# Substitutions in a nanobody against a Fusarium Kp4 domain protein

The target is a killer toxin Kp4 domain-containing protein from Fusarium.

Target sequence: MQITTIVATALLAAGQAVAGINCKGSSQCAGGINGAYLSSLVNLAQYVDPNRWYKNGEHIVCADRLCAFLQNTGGMPGSSIRPLLRELENHGCNKCGSIPVFFPDDNDEKSHGILTANYVLNPKCSWAVC

Starting nanobody, numbered sequentially along the chain: QVQLVESGGGLVQAGGSLRLSCAASGLIFSDYWMGWFRQAPGKEREFVAAISWGGIPNYADSVKGRFTISRDNSKNTQYLQMNSLKPEDTAVYYCAAFRPYTSRGSRARMYWGQGTQVTVSS

All structures and outcomes here come from computed predictions, not from measurements.

## A50L/R109K

In the binder, framework residue A50 sits against target W53, and R109 in CDR3 forms a salt bridge with target D105. Computationally, A50L/R109K binds far less favorably than the parent sequence, here the starting design. No reliable complex emerges. Leucine may crowd the target tryptophan, but its effect cannot be separated from that of lysine.

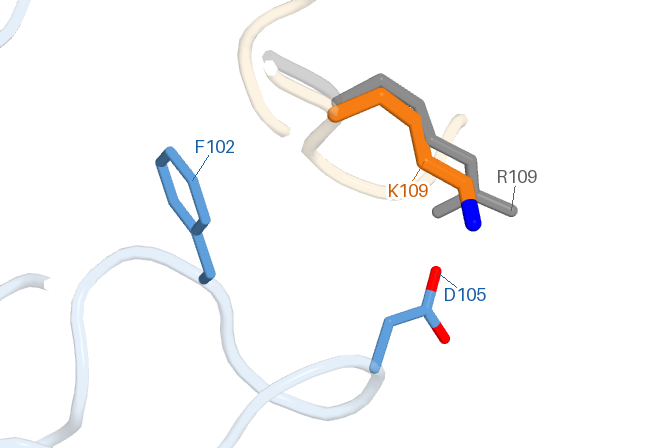
R109K beside target F102 and D105, with the old side chain gray, the new one orange and target residues blue. Dashes in these pictures mark polar contacts in a single prediction; the text goes by what most predictions agree on, which may be fewer bonds.

## N58I/Y101F

Binder N58 in CDR2 hydrogen-bonds to the backbone of target N51 and W53. Binder Y101 in CDR3 covers target P83 and L84 and hydrogen-bonds to S80 and E87. With N58I/Y101F in place, predicted engagement is much worse, and the binder's placement is uncertain. Both substitutions remove side-chain hydrogen-bonding groups, so either could be responsible.

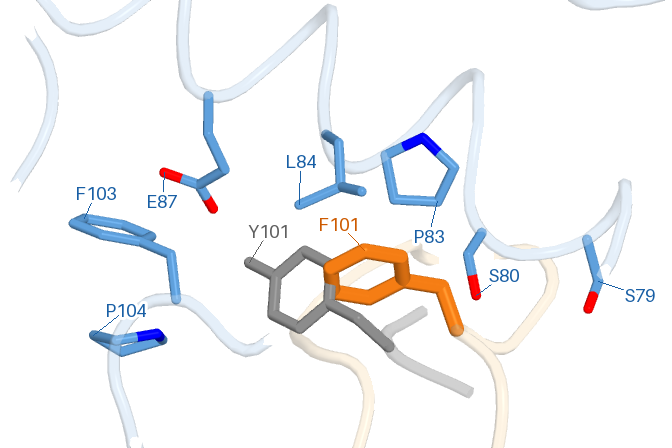
Y101F with target S80, P83, L84 and E87.

## N58H/S103T

This variant changes binder N58 again, along with S103, which only grazes target P83. Predicted binding is sharply diminished, with no dependable pose. Histidine can form hydrogen bonds, but its ring probably cannot reproduce asparagine's geometry against the target backbone.

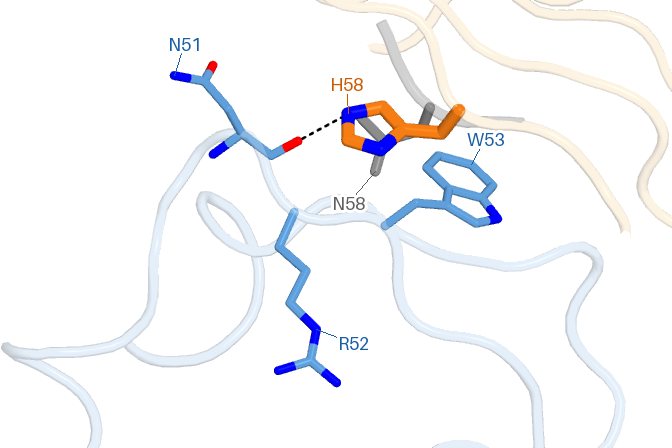
N58H with target N51, R52 and W53.

## S103F/R107M/A108I

In the binder's CDR3, S103 skims target P83, R107 forms a salt bridge with target D105, and A108 rests on target F102. In the model, S103F/R107M/A108I seems to hurt binding badly.

Binder F103 hardly reaches target P83 and R86. M107 still touches target D105 without the charge pairing, while I108 keeps target F102 and adds a backbone hydrogen bond to D105. The added hydrophobic bulk may suit this partly charged edge poorly.

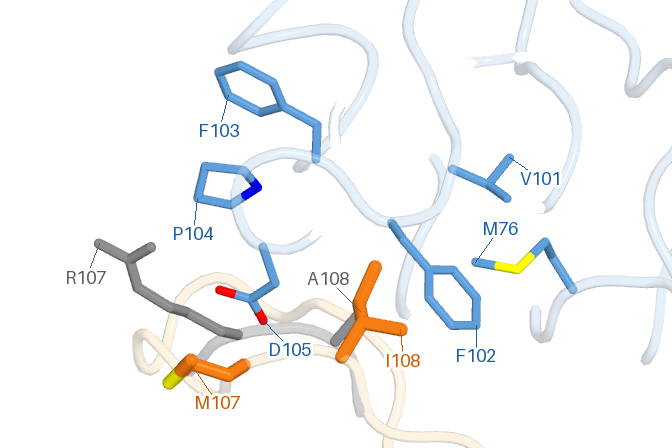
A108I and R107M near target F102, P104 and D105.

## F98I/Y101L

Still on the starting design, binder F98 in CDR3 contacts target M76, P77 and F102, while Y101 lies along the target helix from S80 to E87. F98I/Y101L is predicted to be a tighter binder and becomes the parent sequence.

Binder I98 now touches target W53 and F102. L101 keeps target P83 and L84 but gives up the hydrogen bonds to S80 and E87, so those appear dispensable. A better nonpolar fit is plausible, though neither substitution can be credited alone.

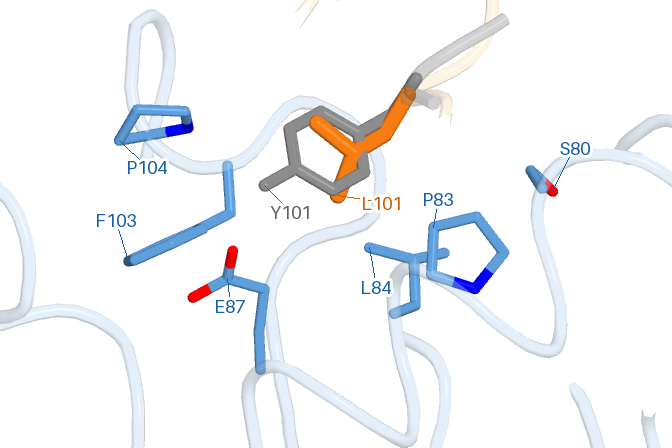
Y101L with target S80, P83, L84 and E87.

## N58M/T102W/R109S

Binder N58 holds the backbone of target N51 and W53. T102 is at the fringe of target P83, and R109 now only brushes target F102 and D105. Computationally, N58M/T102W/R109S compares very unfavorably with the parent sequence and cannot be placed reliably. Methionine lacks asparagine's amide, a likely cost, although the bulky tryptophan could also interfere.

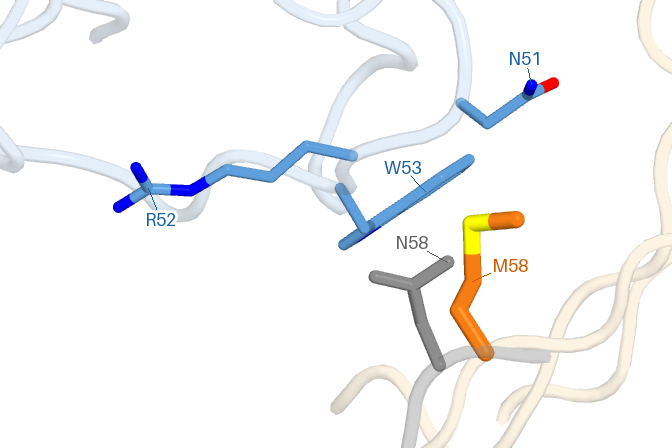
N58M with target N51, R52 and W53.

## S103G/R107G/R109G

Binder R107 pairs with target D105, while S103 lightly contacts target P83 and R109 skims target F102 and D105. With S103G/R107G/R109G in place, the target is engaged better in the model, and this variant becomes the parent sequence.

The salt bridge is gone, but the backbones of binder G107 and A108 now hydrogen-bond to target D105. G103 and G109 remain marginal contacts. Glycine's small size and flexibility may let the main chain approach the carboxylate.

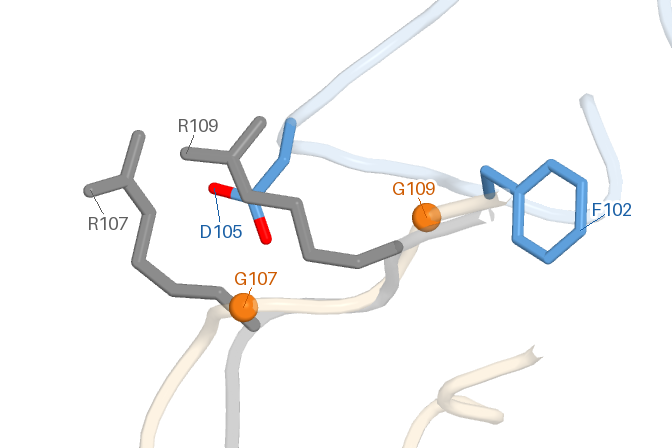
R107G and R109G with target F102 and D105.

## I56S/A108V

Binder I56 in CDR2 leans on target N51, and A108 touches target F102 while bonding to D105. I56S/A108V seems to hurt predicted binding greatly.

Binder S56 still reaches target N51, but V108 has no consistent contact, and binder P100 loses target S80. Valine may displace CDR3, while serine offers less nonpolar surface in CDR2.

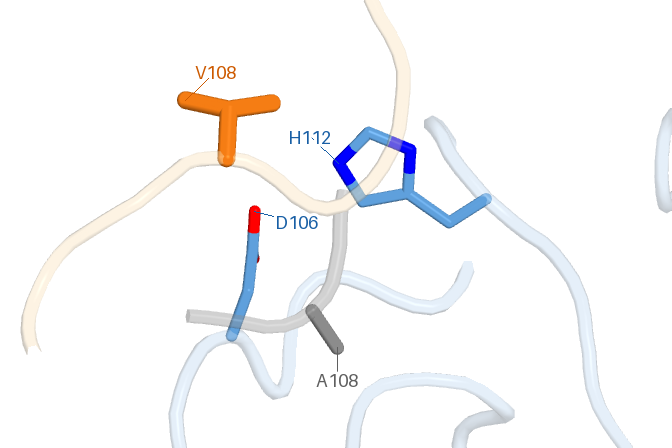
A108V near target D106 and H112, with the old binder laid onto the new pose.

## R99Y/T102Y/M110W

Binder R99 and T102 make glancing contacts with target F102 and P83, respectively, and M110 lies against target F102. R99Y/T102Y/M110W is predicted to be a much looser binder.

Binder Y99 finds no stable partner. Y102 contacts target P83, L84 and F103 and hydrogen-bonds to E87, while W110 spans target W53 and F102. However, binder L101 loses the helix, and P100 trades packing against target S80 for a backbone hydrogen bond. The aromatics seem to gain contacts at the expense of the loop's existing fit.

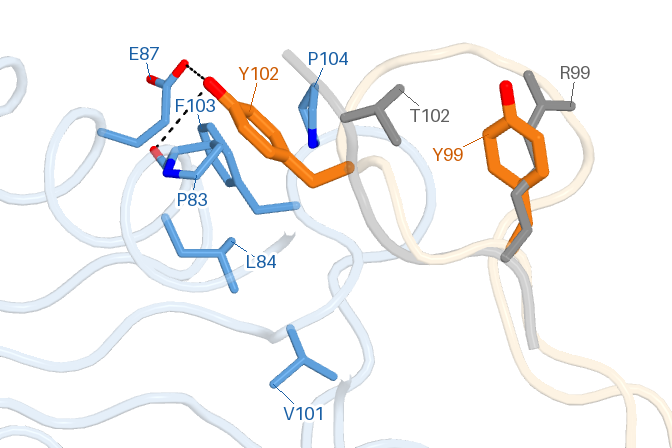
T102Y and R99Y near target P83, L84, E87 and F103, with the old binder laid onto the new pose.

## N58D/G109L

Binder N58 bonds to the backbone of target N51 and W53, while G109 scarcely meets target F102. Computationally, N58D/G109L binds far less favorably and yields no trustworthy pose. Aspartate has asparagine's shape but adds charge and lacks its side-chain hydrogen-bond donor, which may be decisive here.

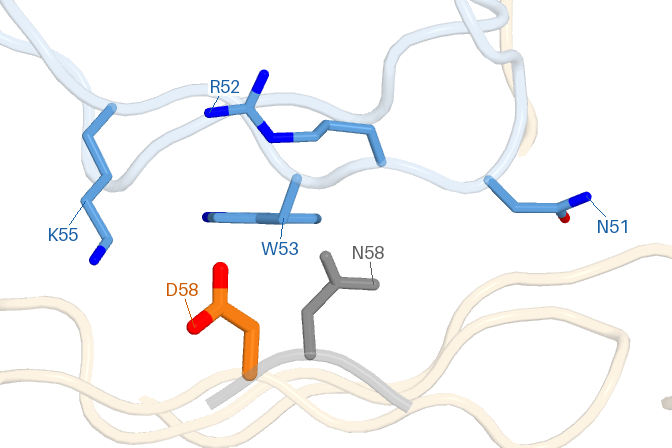
N58D with target N51, R52, W53 and K55.

## L101S/S106R/A108T

Binder L101 covers target P83 and L84, S106 grazes target D105, and A108 contacts target F102 and D105. With L101S/S106R/A108T in place, predicted engagement is about as good as before, and the parent sequence stays.

Binder S101 touches target L84 and F102 and hydrogen-bonds to S80 and the F103 backbone. R106 bonds to target D105 through its main chain, and T108 bonds to target D105 and the F102 backbone. These polar contacts may offset lost packing, including binder P100 against target S80. Threonine's hydroxyl could explain why it is tolerated where similarly shaped valine loses contact.

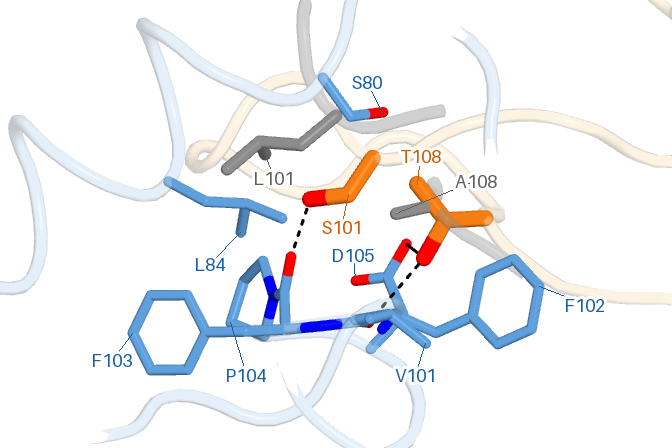
L101S and A108T with target S80, L84, F102, F103 and D105.

## G103I/G109R

Binder G103 and G109 lie just within reach of target P83 and F102, respectively. For G103I/G109R, predicted binding is strongly diminished.

Binder I103 only skims target R82 and P83. R109 forms a salt bridge with target D105, but binder A108 loses its backbone bond to that residue. The charge pair may compete with a more useful main-chain interaction.

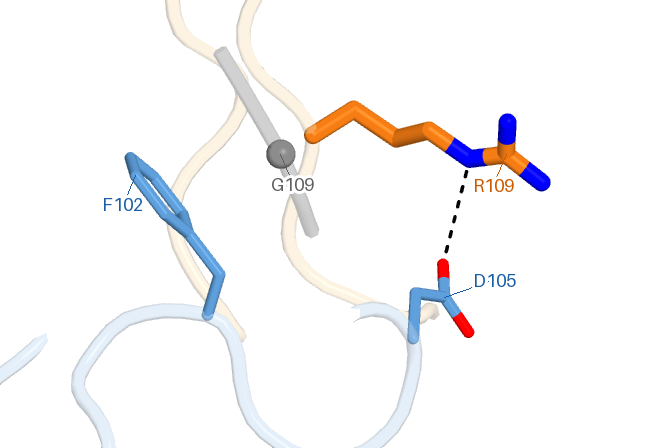
G109R with target F102 and D105.

## W33R/G107I/G109D

Binder W33 in CDR1 nestles against target N51, W53 and P77. G107 bonds to target D105, and G109 brushes target F102. W33R/G107I/G109D seems to hurt modelled binding severely, leaving no credible pose. Lost aromatic packing, a stiffer CDR3 and an acid near target D105 are all possible causes.

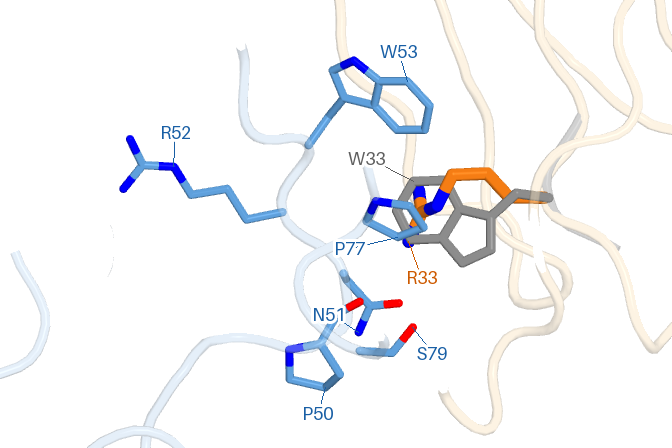
W33R near target N51, W53 and P77, with the variant laid onto the earlier design's pose.

## N58Q/A108G/G109R

Binder N58 grips the target's N51–W53 stretch, A108 contacts target F102 and D105, and G109 grazes target F102. N58Q/A108G/G109R is expected to be a far looser binder.

Binder Q58 touches target W53 but loses the backbone hydrogen bonds, suggesting that an extra methylene misplaces the amide. G108 and R109 make only faint contacts around target F102 and D105, so both loops may contribute.

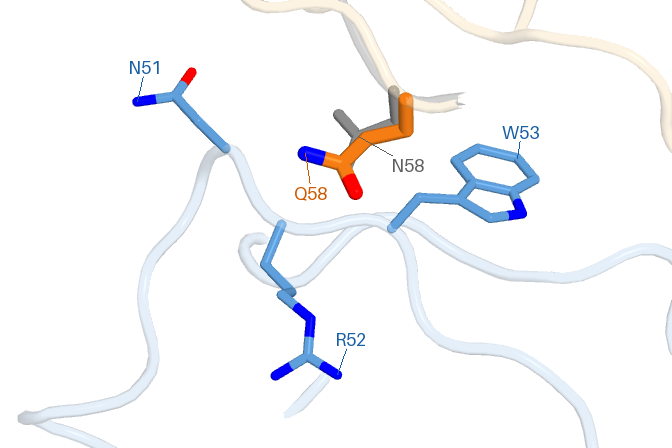
N58Q with target N51, R52 and W53.

## N58F/G107E

Binder N58 hydrogen-bonds to the target backbone at N51 and W53, and G107 to target D105. Computationally, N58F/G107E compares very unfavorably with the parent sequence.

Binder F58 lies against target N51, R52 and W53 without hydrogen bonding, and binder S52 loses its bond to target N51. E107 puts a negative charge beside target D105, probably adding repulsion.

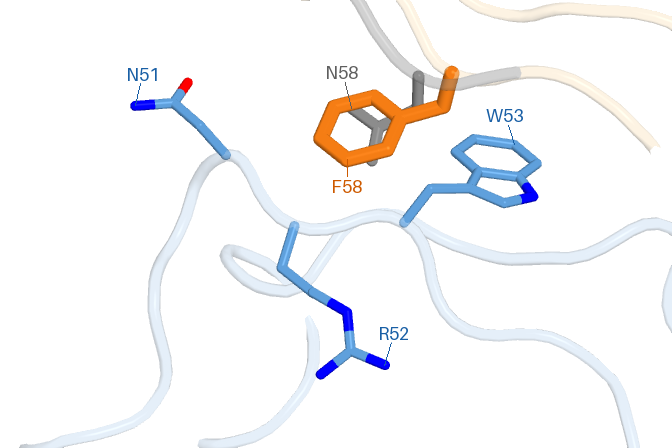
N58F with target N51, R52 and W53.

## W33K/I56V

Binder W33 contacts target N51, W53 and P77, and I56 also touches target N51. With W33K/I56V in place, predicted engagement is far worse, and no reliable complex forms. Valine is the milder change, so the likelier problem is replacing a broad aromatic ring with flexible, charged lysine.

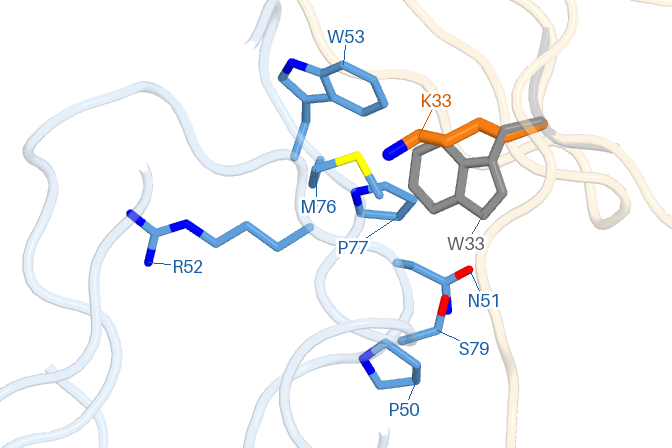
W33K near target N51, W53 and P77, with the variant laid onto the earlier design's pose.

## What this target wants from a binder

The best design carries F98I/Y101L/S103G/R107G/R109G. It is predicted to bind far better than the start, with moderate confidence in the modelled interface.

Final sequence: QVQLVESGGGLVQAGGSLRLSCAASGLIFSDYWMGWFRQAPGKEREFVAAISWGGIPNYADSVKGRFTISRDNSKNTQYLQMNSLKPEDTAVYYCAAIRPLTGRGSGAGMYWGQGTQVTVSS

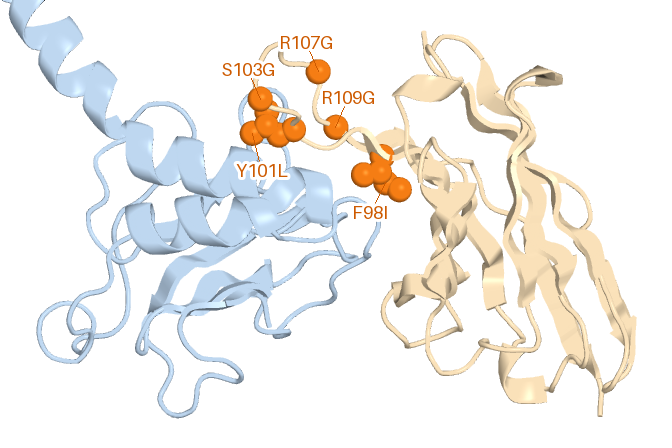
The final complex, with the target pale blue, the binder pale orange and side chains that differ from the start as orange spheres.

Around target W53, the predictions favor a nonpolar cradle of binder W33, F37, F47, a small A50 and I98. Beside it, binder N58 hydrogen-bonds to the target backbone, while S52 and I56 hold target N51. Every variant replacing binder N58 or W33 fares far worse, although each also carries other substitutions.

In CDR3, the predictions favor I98, A108 and M110 against target F102, P100 against target P77 and S80, and L101 against target P83 and L84. Small hydroxyl-bearing residues at binder 101 and 108 are tolerated in one combination. Target D105 seems best met by the backbone of a glycine-rich loop.

The predictions argue against positive charge at binder 33, acids near target D105, extra bulk in CDR3, and salt bridges that cost main-chain hydrogen bonds.